User: What is the target, and where is its site?

Advisor: It is a chemotaxis protein from Sphingomonadales, possibly just one domain of it. The site is a helical surface mixing hydrophobic, polar and charged residues.

User: Here are the starting sequences.

Target: MSAPAISVASPELGEALAGELERASRLLGELAFELGSDETTLRRHLTGLQSIDHVTQIMLNIATVLRAGEGTDQLAGVTLEDVAGRLRASLN

Binder, a 119-residue nanobody: QVQLVESGGGLVQAGGSLRLSCAASGSIFSALLMGWYRQAPGKQRELVATIFSAGFPLYADSVKGRFTISRDNAKNTVYLQMNSLKPEDTAVYYCRHLAYDGGDWEIYWGQGTQVTVSS

How should I read the results?

Advisor: All structures and outcomes here come from computation, with no measurement behind them. Numbering runs sequentially along each chain rather than following an antibody scheme. Each variant is compared with the working design, the best so far. The starting nanobody has no reliably predicted placement on the target, so its contacts are unknown.

User: What does the binder's Phe52Tyr + Trp105Glu do, in the CDR2 and CDR3 loops?

Advisor: It is predicted to be tolerated, ranking about level with the start. Adding a hydroxyl to one ring and replacing another with an acid leaves the placement uncertain, so the working design stays.

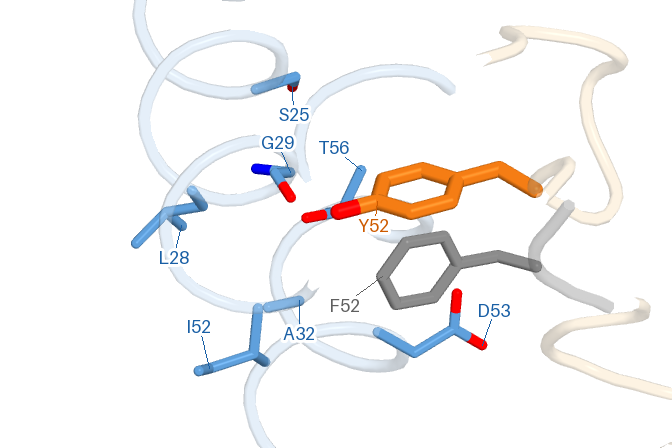
Phe52Tyr with target Ala32, Ile52 and Asp53; close-ups show the old side chain in gray, the new in orange and target residues in blue. Each close-up shows one of several predicted models, with close polar atoms joined by dashes; the text goes by what most predictions agree on, which may be fewer bonds.

User: What about Phe52Ile + Phe56Glu, which removes two CDR2 rings?

Advisor: The ranking is essentially unchanged, and the pair is not kept. Neither the branched isoleucine nor the charged glutamate has a dependable position against the target.

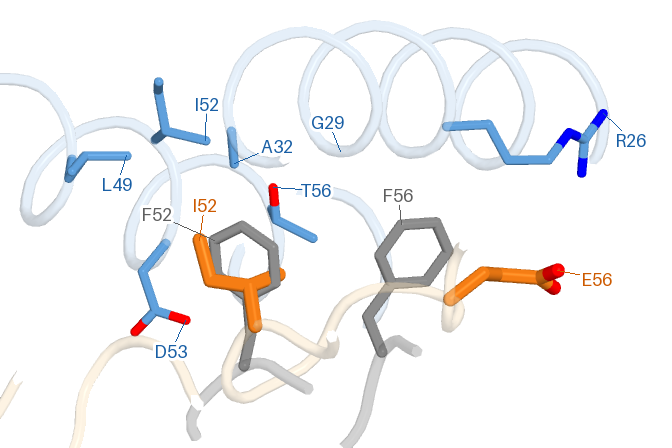
Phe52Ile + Phe56Glu with target Arg26, Ala32, Ile52 and Asp53.

User: And Tyr59Leu, also in CDR2?

Advisor: This is predicted to be tolerated, without any gain. Losing the ring and its hydroxyl leaves the binding mode unresolved, and Tyr59 stays.

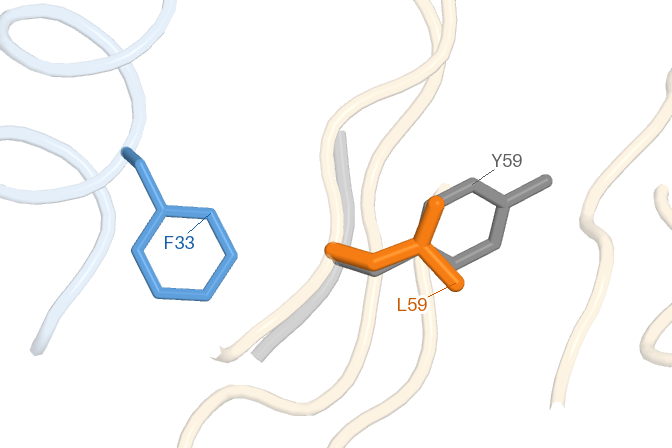
Tyr59Leu with target Phe33.

User: Tyr59Thr + Leu98Trp shrinks a CDR2 residue and enlarges one in CDR3. How does it fare?

Advisor: It ranks worse and is dropped. With no trustworthy complex before or after, contacts cannot say which mutation is responsible.

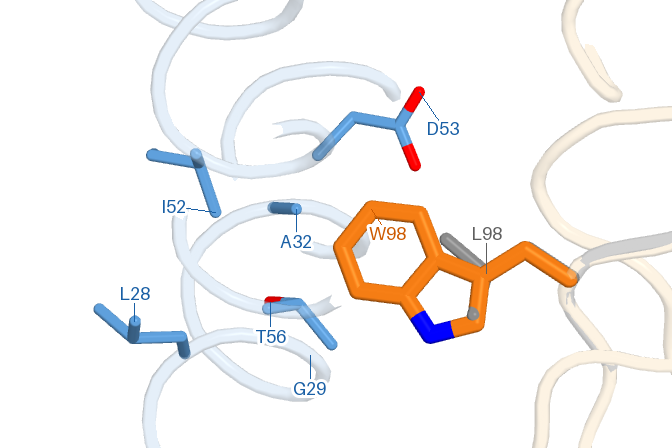
Leu98Trp with target Ala32, Ile52 and Asp53, the old binder laid onto the new pose.

User: What does Phe52Ile do alone?

Advisor: It ranks about the same and is set aside. The placement remains uncertain, so simply exchanging this ring for a branched hydrophobic side chain appears insufficient to settle it.

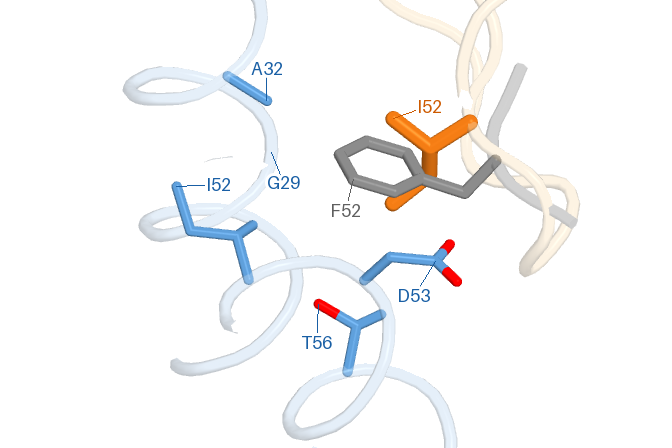
Phe52Ile with target Ala32, Ile52, Asp53 and Thr56.

User: How about Ile107Tyr in CDR3?

Advisor: That is predicted to be damaging, so Ile107 stays. The larger, more polar side chain may fit less well, but there are no reliable contacts to support that explanation.

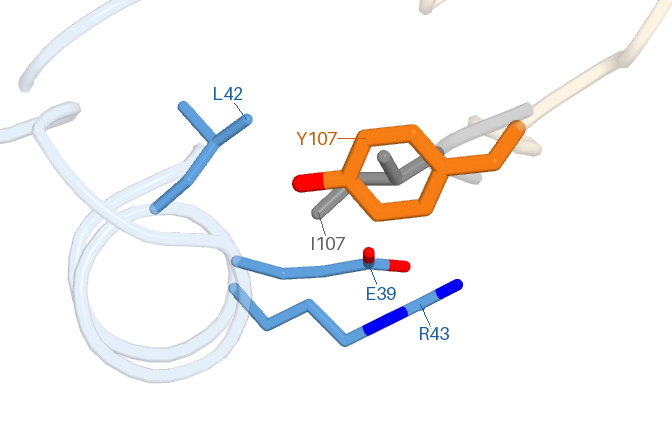
Ile107Tyr with target Glu39, Leu42 and Arg43.

User: What happens with Phe52Leu + Ser53Lys, side by side in CDR2?

Advisor: The pair is predicted to be tolerated, leaving the working design as it is. A smaller hydrophobic residue beside a new positive charge still yields no convincing arrangement on the target.

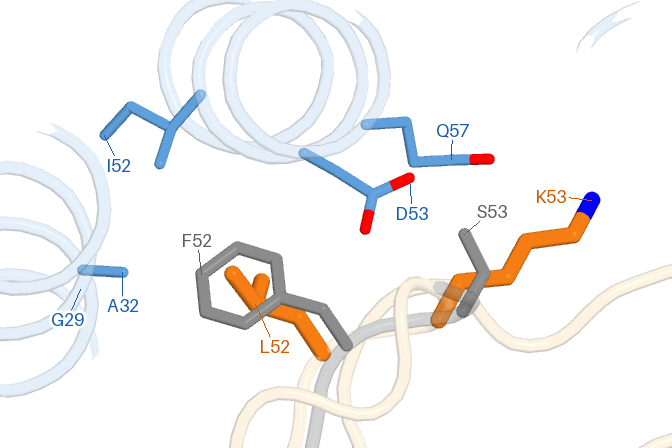
Phe52Leu + Ser53Lys with target Ile52, Asp53 and Gln57.

User: Phe56Lys + Ile107Asp puts charges in place of hydrophobic residues in CDR2 and CDR3. What follows?

Advisor: The variant ranks worse and is discarded. Charged groups are costly to bury without partners, but the placement is too uncertain to tell whether that applies here.

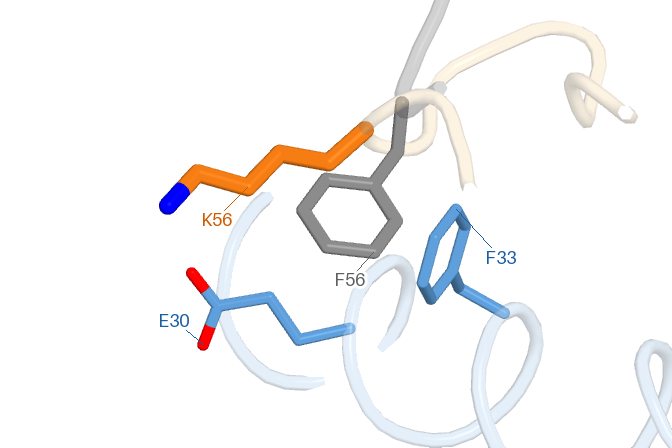
Phe56Lys with target Glu30 and Phe33, the old binder laid onto the new pose.

User: And Thr50Ile + Phe52Met, both in CDR2?

Advisor: This is predicted to be advantageous and becomes the working design. The nanobody now has a credible placement: its Ile50 rests against target Ala32 and Phe33, while Met52 reaches target Ala32, Ile52 and Asp53. Isoleucine replaces a hydroxyl with hydrocarbon and methionine is flexible, so together they plausibly fit this largely hydrophobic patch. Neither can be credited alone.

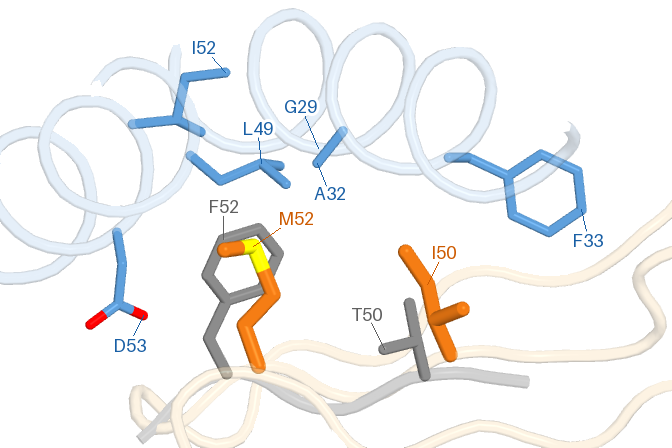
Thr50Ile + Phe52Met with target Ala32, Phe33, Ile52 and Asp53.

User: Beside that Met52, binder Ser53 hydrogen-bonds to target Asp53 and Gln57, with a backbone bond to Asp53 as well. What does Met52His + Ser53Tyr do?

Advisor: It ranks far worse and is rejected. The predicted placement becomes unreliable again. Two rings may be too bulky where a flexible chain and a small hydrogen-bonding residue sat, though their effects cannot be separated.

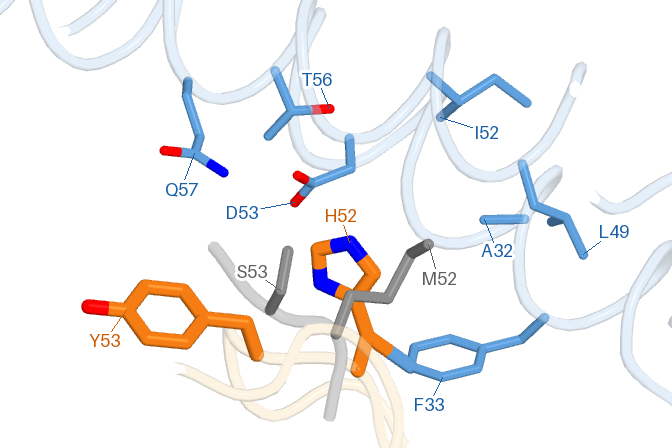
Met52His + Ser53Tyr with target Ala32, Ile52, Asp53 and Gln57.

User: Binder Pro57, in CDR2, makes no consistent contact with the target. What about Pro57Thr?

Advisor: The mutation is predicted to be damaging, and Pro57 stays. The complex is no longer well defined. Direct contacts do not explain this, but proline restricts the backbone and may hold its neighbors in a useful shape.

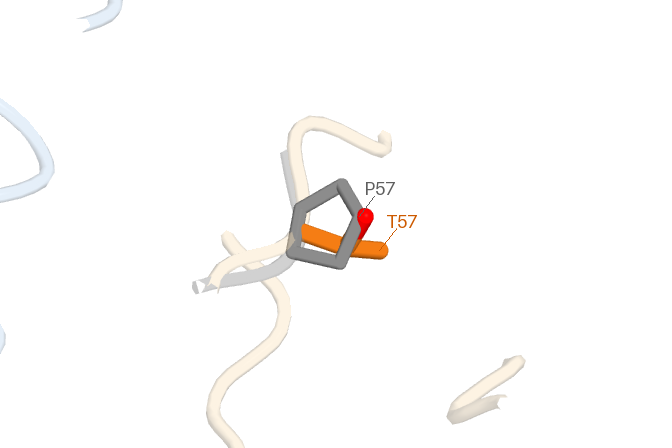
Pro57Thr, with no target residue close enough to be drawn.

User: In CDR2, Ala54 touches target Thr56 and Gln57 and makes a backbone hydrogen bond to Asp53. Leu58 lies against target Gly29, Glu30 and Phe33. How does Ala54Ser + Leu58Ile compare?

Advisor: It is predicted to be tolerated, with no advantage, and is not carried forward. Ser54 adds a hydrogen bond to Asp53 but leaves Thr56, and Ile58 leaves Glu30. Elsewhere, binder Glu106 gains a salt bridge to target Arg43, while binder Arg96 loses target Leu42. The gains and losses may cancel.

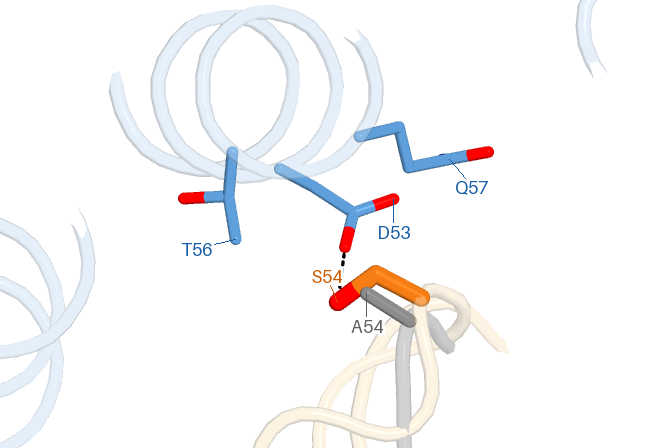
Ala54Ser with target Asp53, Thr56 and Gln57.

User: In CDR1, Leu32 contacts target Leu49, Gln50 and Asp53. What does Leu32Phe do?

Advisor: It ranks far better and joins the working design. Phe32 has the same partners, but its broad ring probably covers them more fully. Binder Met52 also gains target Thr56, and Ile107 gains target Leu46. The improvement comes despite losing hydrogen bonds from the binder's Ala54 backbone to target Asp53 and from its Trp109 to target Glu39, which suggests that close packing outweighs them.

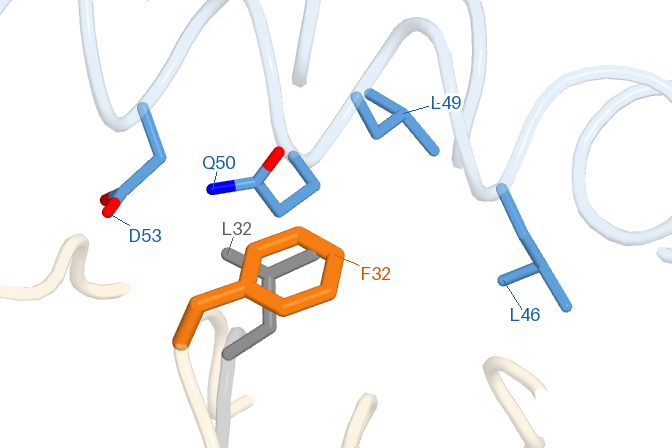
Leu32Phe with target Leu46, Leu49, Gln50 and Asp53.

User: Binder Ser53 now touches target Gln57 and hydrogen-bonds to Asp53 through both backbone and side chain. What about Ser53Asn?

Advisor: This is predicted to be damaging, so serine remains. Asn53 keeps the backbone bond but loses the side-chain bond and the Gln57 contact. Its longer amide probably cannot reproduce the geometry of the short hydroxyl.

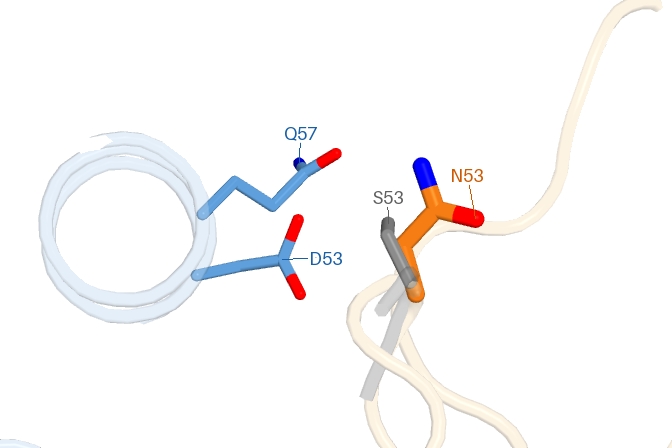
Ser53Asn with target Asp53 and Gln57.

User: Binder Phe56, in CDR2, sits against target Ser25 and Arg26. How does Phe56Leu fare?

Advisor: It is predicted to be advantageous and is carried forward. Leu56 touches the same residues, so the contacts alone do not explain the gain. A smaller hydrophobic side chain may settle more easily beside the hydrocarbon stretch of Arg26.

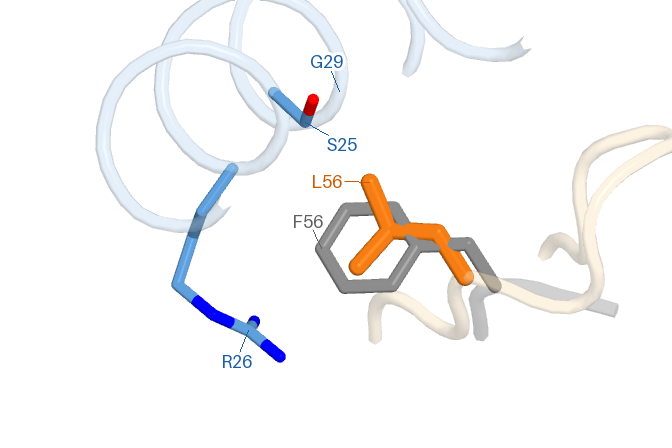
Phe56Leu with target Ser25, Arg26 and Gly29.

User: In CDR1, Phe32 covers target Leu49, Gln50 and Asp53, while Leu33 only grazes Leu49. What does Phe32Tyr + Leu33Pro do?

Advisor: It ranks worse and is not kept. Tyr32 just brushes Gln50, while Pro33 takes up contact with Leu49 and Asp53. Binder Met52 trades target Thr56 for Ala32, Ser53 gains a hydrogen bond to target Gln57, and Leu98 reaches target Leu49. These gains apparently fail to make up for the lost ring packing, which either the hydroxyl or the proline could have disturbed.

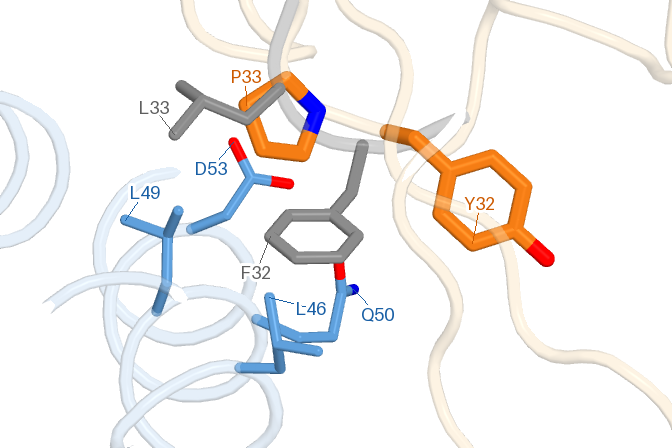
Phe32Tyr + Leu33Pro with target Leu49, Gln50 and Asp53.

User: Binder Ile107 lies against target Leu42, Arg43 and Leu46. What happens when it changes along with that same Phe32, in Phe32Asp + Ile107Asn?

Advisor: The pair is predicted to be severely damaging and is dropped. Asp32 hydrogen-bonds to Gln50, Asn107 scarcely reaches Arg43, and the nanobody shifts. Binder Leu33 now meets target Leu42, and Met52 meets Leu49 and Gln50. Framework residues Tyr37 and Leu47 lose target Gly36, and Ile50 loses target Ala32. Making both hydrophobic positions polar probably removes the packing that held the original orientation.

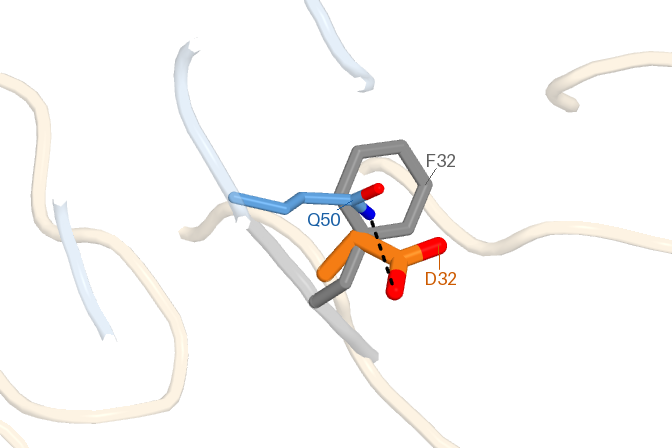
Phe32Asp with target Gln50, the old binder laid onto the new pose.

User: Binder Ile50 rests on target Ala32 and Phe33. What about Ile50Lys?

Advisor: It ranks far worse, and Ile50 is retained. No dependable placement survives. The likely reason is that lysine brings a charge to a nonpolar patch that offers nothing to replace its surrounding water.

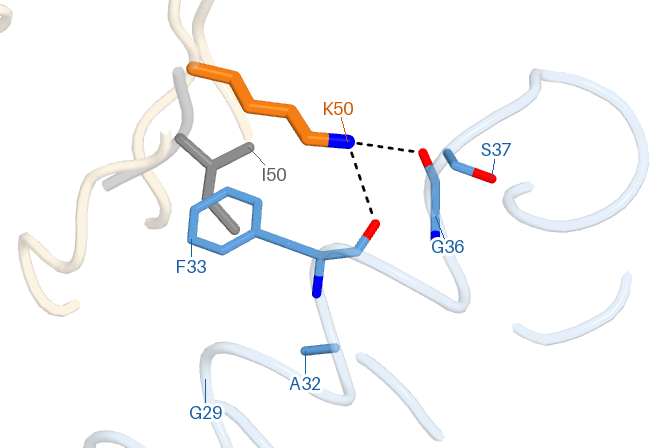
Ile50Lys with target Ala32, Phe33 and Gly36.

User: In CDR3, Leu98 contacts target Leu42 and Leu46. How does Leu98Tyr compare?

Advisor: It is predicted to be damaging, so leucine stays. Tyr98 still touches both leucines, but binder Trp105 loses its contact with Leu46. The larger ring may crowd out its neighbor. The earlier tryptophan here also ranked worse, although it came with another mutation.

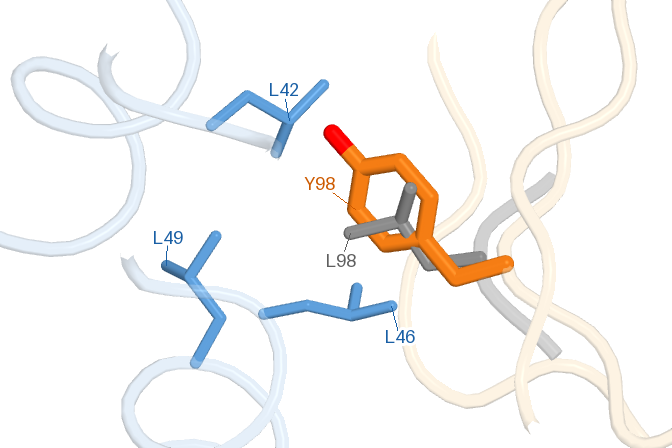
Leu98Tyr with target Leu42, Leu46 and Leu49.

User: Which design is best overall?

Advisor: The one carrying Leu32Phe + Thr50Ile + Phe52Met + Phe56Leu. It ranks far better than the start and has a confidently predicted interface, although whether it really binds is unknown.

Its sequence is: QVQLVESGGGLVQAGGSLRLSCAASGSIFSAFLMGWYRQAPGKQRELVAIIMSAGLPLYADSVKGRFTISRDNAKNTVYLQMNSLKPEDTAVYYCRHLAYDGGDWEIYWGQGTQVTVSS

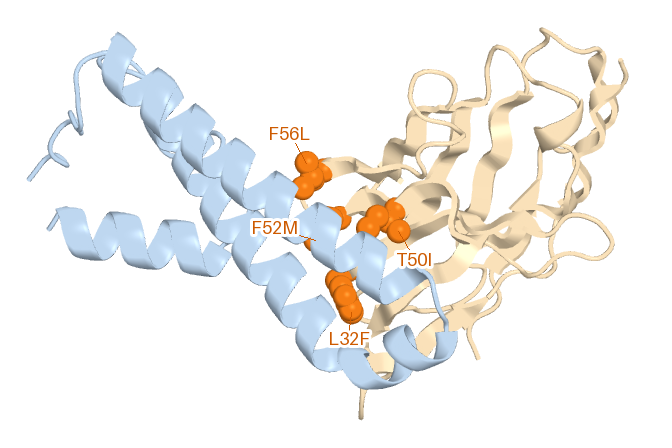
The whole final complex, with the target in pale blue, the binder in pale orange and side chains that differ from the start as orange spheres.

User: What does this target want from a binder?

Advisor: The predictions favor well-fitted hydrophobic side chains across its helices. In CDR1, that means the aromatic Phe32 over target Leu49, Gln50 and Asp53. In CDR2, they favor Ile50 on target Ala32 and Phe33, paired with a flexible Met52 against target Ile52, Asp53 and Thr56, and a moderately sized Leu56 beside target Ser25 and Arg26. In CDR3, aliphatic Leu98 and Ile107 cover target Leu42 and Leu46, with Trp105 alongside on Leu46, Thr47 and Gln50.

The modelled polar contacts are selective: the small binder Ser53 hydrogen-bonds to target Asp53, and framework Tyr37 to the backbone of target Gly36. Binder Leu47 and Leu58 add packing around target Phe33, Ala54 meets target Gln57, and Pro57 appears to support the loop.

The predictions disfavor a charge at binder position 50, larger residues at 53, bulky rings at 98 or 107, replacing Pro57, and making 32 and 107 polar together. They also favor preserving the existing packing over trading it for extra hydrogen bonds.